A binder for this site on a bacterial NIPSNAP domain-containing protein faces a chemically mixed surface. Leucines and tyrosines lie among arginines and acidic residues, spread over helices and strands. Covering the nonpolar groups releases water favorably, but covering a charge or a backbone amide is costly unless the binder supplies a new partner for it.

The target sequence is: MIVARHEYTVASGRADEALAWLREVRDWESYRLIYPRGCQISAMTVGRVHKVVVEAEYASLEEYLACLRSATRQKEYAAWRRRQGDLCLDVYGCYRHANGAAEELEGAPSLA

The starting design, a 91-residue minibinder, is: QHPFNFGLLAGLILDQYIIEVKKNKDSGVTKKEIKELEKLAKKIKKSKDPEKDLKKFFKIAEKGDKEWAEDLKKILKWFREDIALAEKRAQ

Structure prediction before any mutation:
Amino acid sequence: MIVARHEYTVASGRADEALAWLREVRDWESYRLIYPRGCQISAMTVGRVHKVVVEAEYASLEEYLACLRSATRQKEYAAWRRRQGDLCLDVYGCYRHANGAAEELEGAPSLA
Amino acid sequence: QHPFNFGLLAGLILDQYIIEVKKNKDSGVTKKEIKELEKLAKKIKKSKDPEKDLKKFFKIAEKGDKEWAEDLKKILKWFREDIALAEKRAQ
Repeated sequence: MIVARHEYTVASGRADEALAWLREVRDWESYRLIYPRGCQISAMTVGRVHKVVVEAEYASLEEYLACLRSATRQKEYAAWRRRQGDLCLDVYGCYRHANGAAEELEGAPSLA
Repeated sequence: QHPFNFGLLAGLILDQYIIEVKKNKDSGVTKKEIKELEKLAKKIKKSKDPEKDLKKFFKIAEKGDKEWAEDLKKILKWFREDIALAEKRAQ
């Protein structure tokens, strides 16, 4: 299991709009195709910088990318994505293993 | 944590295309071309400058599942835009 994390740096004065923007995906009929295990949406402030964050759990990077493809095929996606440029200054993406024991396995070629 | 980087994400997405071409469709892509796609995807995952290899990949891939190949190009375009923005801000 991995947790994919996207941190959006929010344009000045746009934090409430950016949160609402991330939450819109939960109302799509395709929500569970994109986030099979749901997503967590939060806000934080680092100094003067506001960020909105989405985290979601996936079985693998392969599942994450299949779900990303599913998102890009939705009718709502292009309009939703274009709003990113107005609401956000940048985005940072990362992943981590969801299991504490997985640290020893990060350098391993296989879990079997 | 592990940052997403372009080469890794690109290579993993290309693997998804190859899996679908091998599994489910009478494609315009031969077995020899599939092996070339696999070589390119491996190289791209570890490349500092994958753009030449991506061009080669998509020349072959468009003969197969053209719709999926176009979806991949869009995803890669959005990744490039996100990475370029992050690089600009690091300056």

The binder meets the target through its N-terminal loop and its first and fourth helices. All structures and binding outcomes described here come from computation, and none has been measured. Each mutant is made from the best design so far and compared with it.

## Gln16 to Glu

Gln16, in the binder's first helix, only grazes target Glu62. Replacing it with Glu decreases predicted affinity sharply, and the mutant cannot be placed reliably on the target. The substitution turns a neutral amide into a carboxylate near another carboxylate, so repulsion is a likely cause. Gln16 stays.

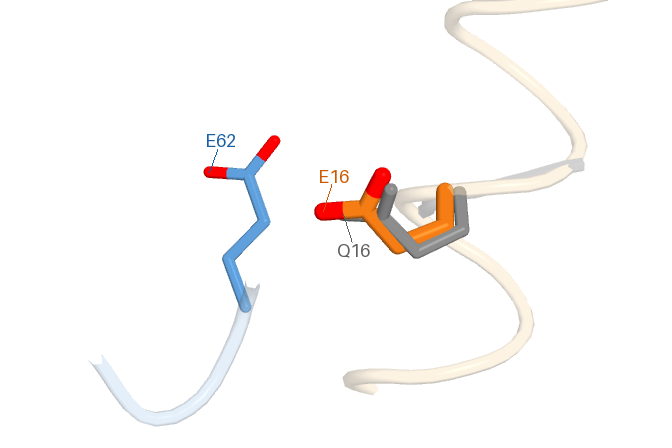
Binder Gln16 to Glu beside target Glu62, overlaid on the earlier pose, with the old side chain gray, the new one orange and target residues blue. The close-ups each come from a single predicted structure, whose polar contacts are dashed; some don't hold up in repeat predictions, and the text doesn't count them.

## Ile13 to Tyr, Gln16 to Arg and Glu67 to Lys

Binder Ile13 rests against target Leu65, Gln16 lies near target Glu62, and Glu67 forms a salt bridge with target Arg73. The triple mutant underperforms in silico and is set aside. Its binding geometry is uncertain. Lys67 may repel the arginine and Tyr13 may crowd the leucine, but the effects cannot be separated.

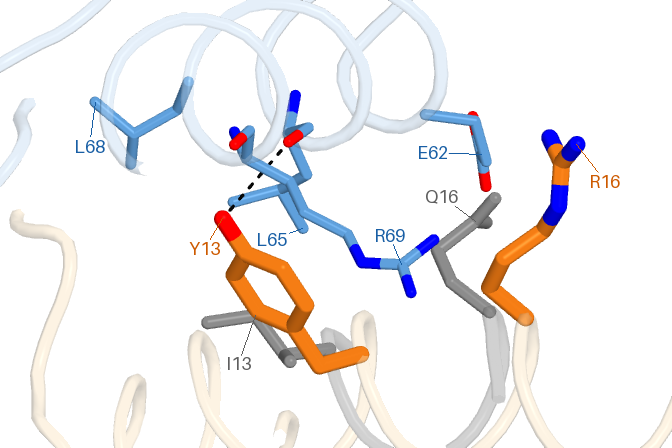
Ile13 to Tyr and Gln16 to Arg, with target Glu62, Leu65, Leu68 and Arg69.

## Trp68 to Val

Trp68, in the binder's fourth helix, lies against target Arg69. With Val here, predicted affinity decreases greatly and no dependable pose emerges. An indole offers a broad face to an arginine side chain, which the short valine probably cannot reach. Trp68 is retained.

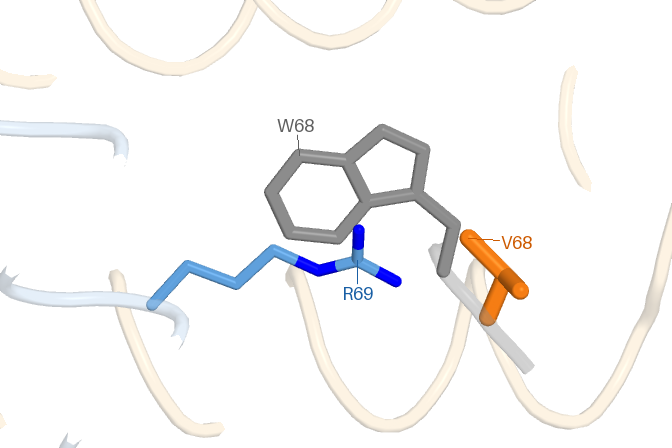
Trp68 to Val near target Arg69, overlaid on the earlier pose.

## Glu20 to Asp

Binder Glu20 has no lasting contact with the target. Shortening it to Asp leaves predicted affinity essentially unchanged, although Asp20 forms a salt bridge with target Arg69. The new ion pair may only repay the cost of displacing water from its charges. The substitution is not carried forward.

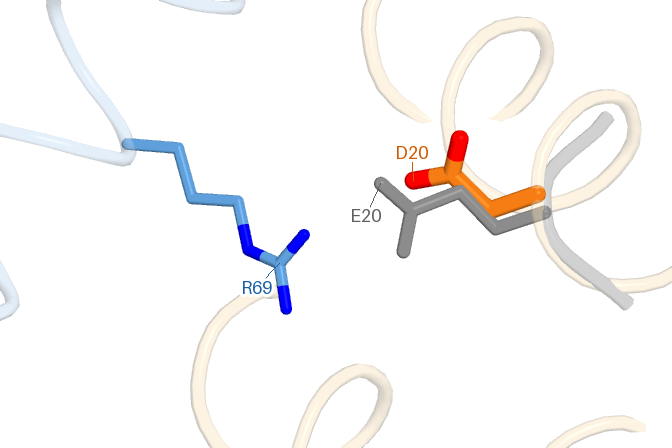
Glu20 to Asp, with target Arg69.

## Trp78 to Tyr

Binder Trp78 sits against target Thr72, Tyr77 and Arg81. The Tyr mutant outperforms the starting design in silico and becomes the best design so far. Tyr78 keeps these neighbors, and its backbone hydrogen-bonds to Arg81. Binder Asp71, Lys74 and Ile75 gain packing against target Arg69, Thr72 and Leu68, respectively, while binder Leu12 loosens from target Leu65. The smaller ring may let the fourth helix settle closer.

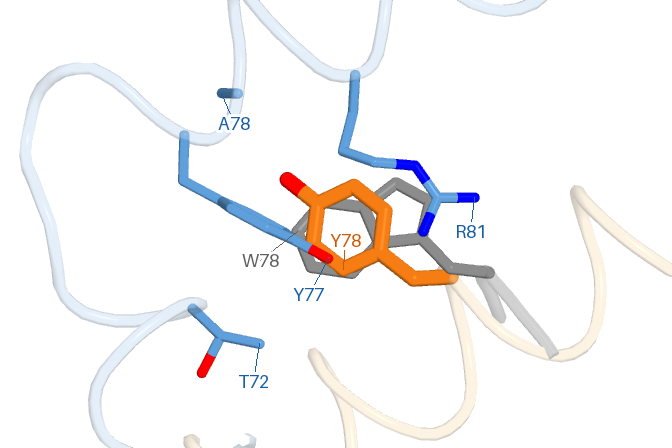
Trp78 to Tyr among target Thr72, Tyr77, Ala78 and Arg81.

## Leu12 to Phe, Trp68 to Tyr and Ile75 to Asp

Binder Leu12 brushes target Leu61 and Leu65, Trp68 covers target Arg69, and Ile75 contacts target Leu68, Arg69 and Thr72. Together the substitutions decrease predicted affinity steeply, leaving no credible pose, and all are discarded. Burying aspartate against a leucine is a plausible penalty, though either aromatic change could contribute.

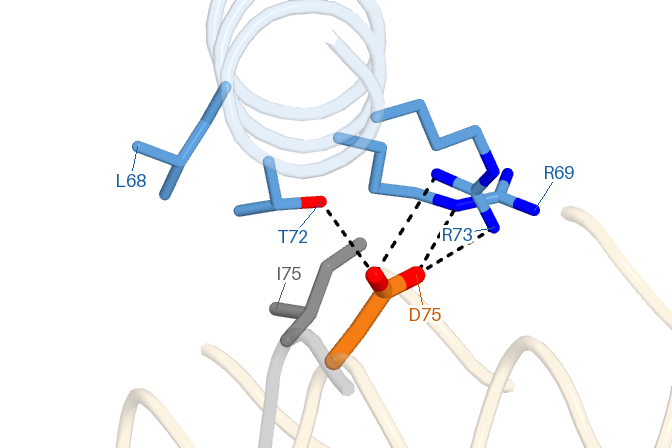
Ile75 to Asp, with target Leu68, Arg69, Thr72 and Arg73.

## Ile75 to Met

Here binder Ile75, still against target Leu68, Arg69 and Thr72, changes alone. Predicted affinity increases, and Met75 is carried forward. It touches the same residues, but the pose shifts, bringing binder Phe4 onto target Ala4 and binder Leu12 back onto target Leu65. Methionine is nonpolar, unbranched and flexible, so it may adapt better to this surface.

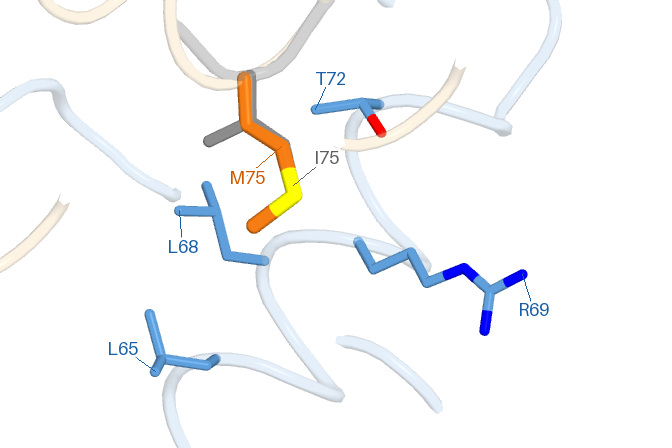
Ile75 to Met, with target Leu65, Leu68, Arg69 and Thr72.

## Asp71 to His

Binder Asp71 lies against target Arg69 and Arg73 and forms salt bridges with both. In silico, the His mutant underperforms by a wide margin, and its placement is unresolved. Histidine is mostly uncharged at neutral pH and presumably cannot balance the arginines, so Asp71 remains.

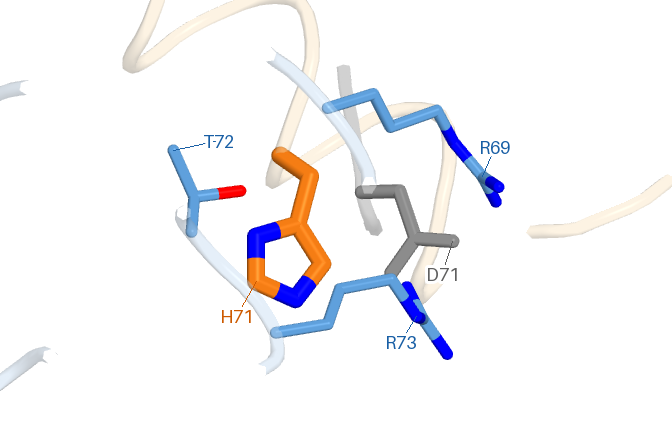
Asp71 to His, with target Arg69, Thr72 and Arg73.

## Asp71 to Tyr

The same aspartate, paired with target Arg69 and Arg73, now becomes Tyr. Predicted affinity again decreases greatly, without a trustworthy pose, and the mutant is dropped. Aromatic rings can stack on arginine, but both results at this position suggest that a compact negative charge matters more.

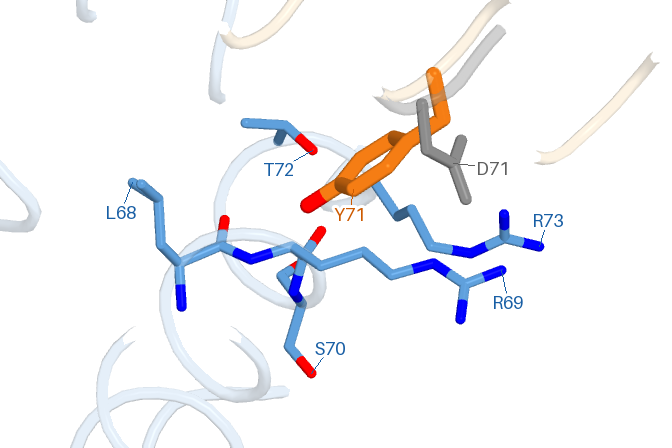
Asp71 to Tyr near target Arg69, Thr72 and Arg73, overlaid on the earlier pose.

## Asp82 to Trp

Binder Asp82 forms a salt bridge with target Arg81, hydrogen-bonds to target Gln84 and the Ser110 backbone, and touches target Val91 and Pro109. Trp causes a large decrease in predicted affinity and is not kept. No reliable complex is obtained, probably because the indole both removes these polar interactions and crowds the space.

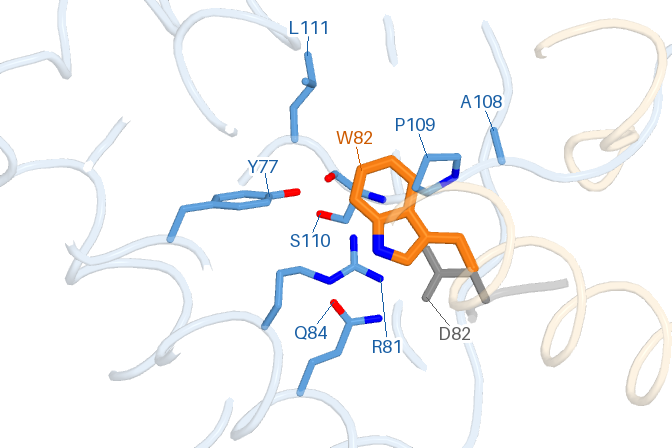
Asp82 to Trp near target Arg81, Gln84, Pro109 and Ser110, overlaid on the earlier pose.

## Leu85 to Lys

Binder Leu85 leans on target Leu89 and Asp90. With Lys in its place, predicted affinity increases, giving a new best design so far. Lys85 still contacts Leu89 and adds hydrogen bonds to the backbone of target Gly85 and Cys88. Its methylene chain seems to preserve some of the packing while its amine satisfies backbone carbonyls.

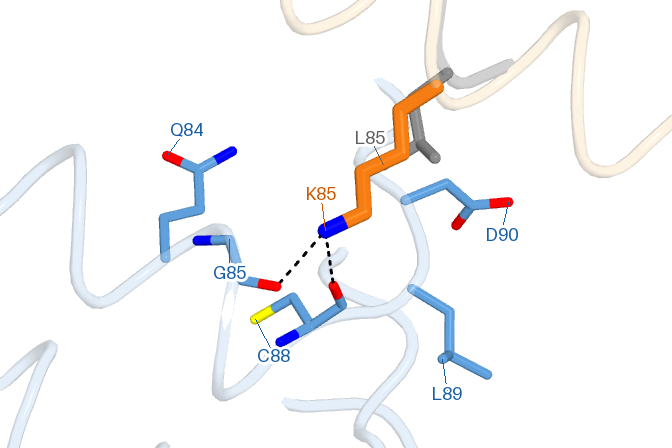
Leu85 to Lys, with target Gly85, Cys88, Leu89 and Asp90.

## Lys85 to Phe

Binder Lys85, bonded to the target backbone at Gly85 and Cys88, is next exchanged for Phe. This mutant underperforms markedly in silico, so Lys stays. The ring contacts target Gly85 and Cys88 through Val91 but cannot donate hydrogen bonds. The binder also moves, and its Gln1 and His2 lose target Cys94 and Tyr95. Broader local packing apparently does not offset these losses.

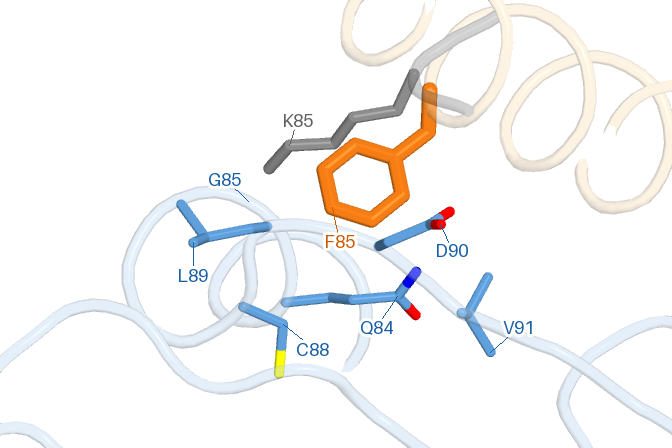
Lys85 to Phe, with target Gly85, Cys88, Leu89, Asp90 and Val91.

## Met75 to Val, Tyr78 to Phe and Lys85 to Phe

Binder Met75 contacts target Leu68 and Arg69, Tyr78 meets target Tyr77 and Arg81, and Lys85 bonds to the target backbone. Predicted affinity decreases sharply for the combination, which has no well-defined pose and is rejected. Phe85 is already unfavorable alone and may suffice to explain this, leaving the effects of Val75 and Phe78 unknown.

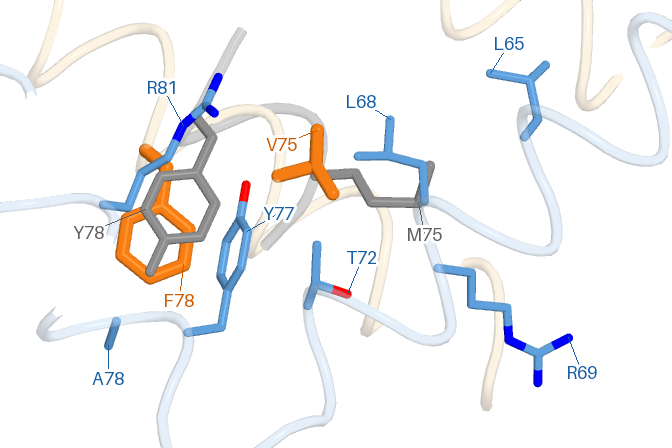
Tyr78 to Phe and Met75 to Val, with target Leu68, Arg69, Tyr77 and Arg81.

## Tyr78 to Gln

Binder Tyr78 lies against target Tyr77 and Arg81. The Gln mutant underperforms severely in silico and cannot be positioned with confidence, so Tyr78 is kept. Taken with the earlier tryptophan, this suggests that the position needs an aromatic face, preferably of moderate size.

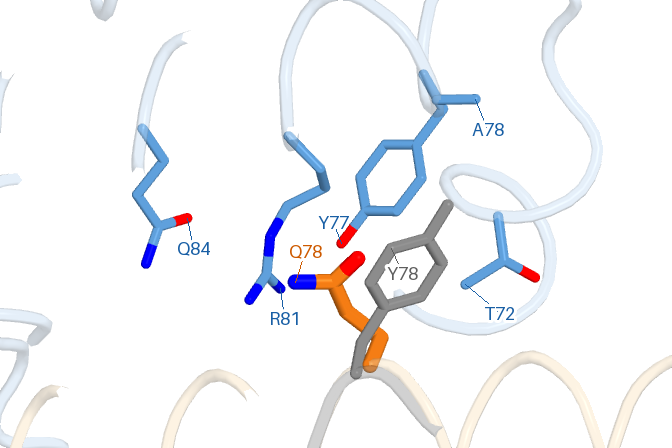
Tyr78 to Gln near target Thr72, Tyr77 and Arg81, overlaid on the earlier pose.

## Gln1 to Val, His2 to Asn and Phe79 to Asp

Binder Gln1 touches target Cys94, His2 pairs backbone to backbone with target Tyr95, and Phe79 rests on target Leu68. Changing them together greatly decreases predicted affinity, and none of the changes is retained. In the altered pose, Val1 has no stable partner, Asn2 hydrogen-bonds to target Asp90, and Asp79 pairs with target Arg81. Binder Phe4 leaves target Tyr64, and binder Lys77 approaches the like-charged target Arg82. Lost nonpolar packing may outweigh the new polar bonds, though no single substitution can be blamed.

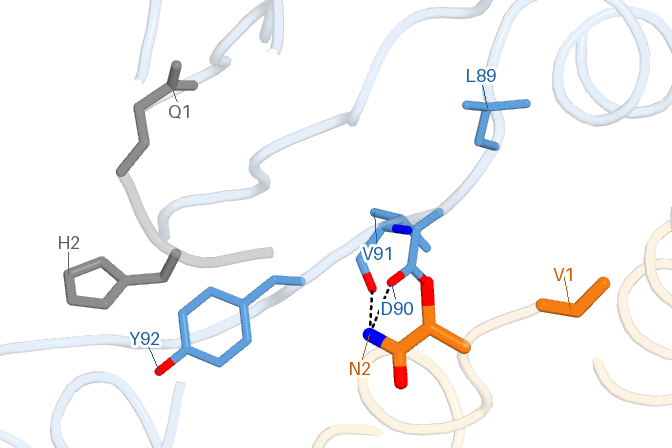
His2 to Asn and Gln1 to Val near target Leu89 through Tyr92, with the old binder overlaid on the new pose.

## Leu9 to Met, Leu14 to Ala and Leu72 to Met

Binder Leu9 makes only glancing contact with target Tyr64 and Leu65, while binder Leu14 and Leu72 have no persistent target contact. The mutant outperforms the best design so far in silico and replaces it. Met9 settles against target Leu61 and Leu65, whereas Ala14 and Met72 stay off the interface. Elsewhere, binder Gln16 hydrogen-bonds to the backbone of target Glu62, binder Phe79 reaches target Leu65, and binder Glu81 pairs with target Arg81. Better coverage of the leucines may help, but so may repacking within the binder.

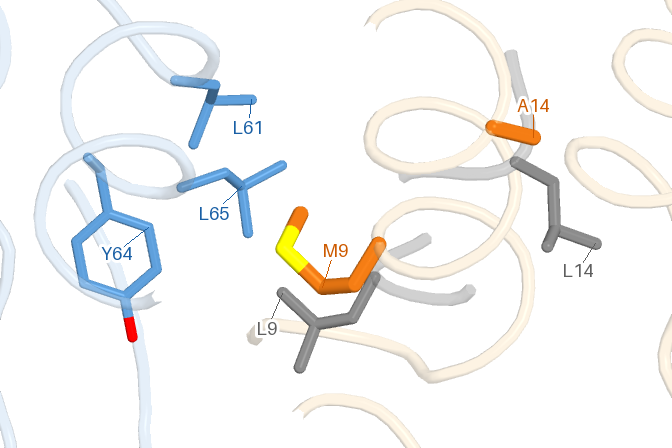
Leu9 to Met and Leu14 to Ala, with target Leu61, Tyr64 and Leu65.

## Phe4 to Arg, Leu8 to Asn and Phe79 to Trp

Binder Phe4 nestles among target Tyr64, Gly93, Cys94 and Tyr95, pairing its backbone with Gly93. Binder Leu8 grazes target Leu61, and Phe79 covers target Leu65 and Leu68. Predicted affinity decreases, and the mutant is not adopted. The binder shifts: Arg4 finds no lasting partner, Asn8 skims target Glu106, Trp79 lies on target Pro109, and Gln1 and His2 lose their strand contacts. Losing the loop's aromatic anchor is a reasonable explanation, although it is not tested alone.

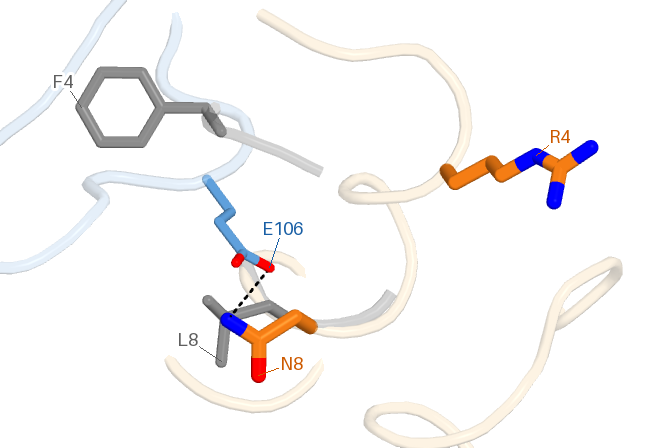
Phe4 to Arg and Leu8 to Asn near target Glu106, with the old binder overlaid on the new pose.

## The resulting design and the target's preferences

The best design overall carries Leu9 to Met, Leu14 to Ala, Leu72 to Met, Ile75 to Met, Trp78 to Tyr and Leu85 to Lys. It far outperforms the starting design in silico, and its interface is modelled with confidence.

Its sequence is: QHPFNFGLMAGLIADQYIIEVKKNKDSGVTKKEIKELEKLAKKIKKSKDPEKDLKKFFKIAEKGDKEWAEDMKKMLKYFREDIAKAEKRAQ

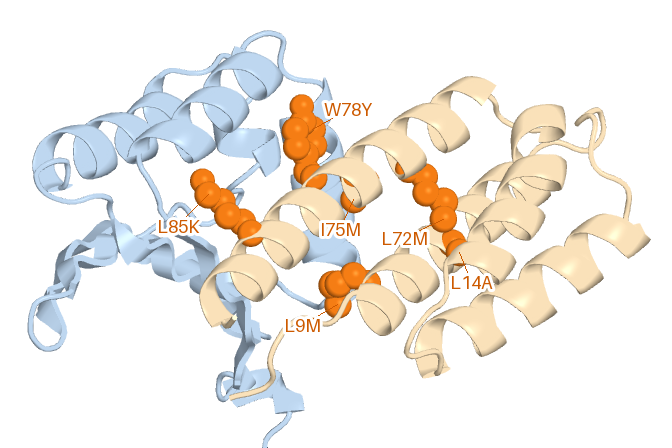
The final complex, with the target pale blue, the binder pale orange and side chains that differ from the start as orange spheres.

The predictions favor a fourth helix that matches the target's chemistry position by position. On the binder, this means Trp68 against target Arg69, a flexible nonpolar Met75 over target Leu68, and a medium-sized aromatic, Tyr78, beside target Tyr77 and Arg81. It also means small acids, with Asp71 facing target Arg69 and Arg73 and Asp82 facing target Arg81, and a long hydrogen-bond donor, Lys85, reaching the target backbone.

With less certainty, because the evidence comes from combined substitutions, the predictions favor nonpolar binder residues at positions 9, 12, 13 and 79 over the patch formed by target Leu61, Leu65 and Leu68. The same caution applies to keeping binder His2 and Phe4 paired with the target strand at Tyr95 and Gly93.

They disfavor an acid at binder position 16 beside target Glu62, rings in place of Asp71, Asp82 or Lys85, and smaller nonaromatic residues at positions 68 and 78. An added salt bridge or broader packing does not by itself increase predicted affinity, particularly when the N-terminal loop loses its hold on the target strand.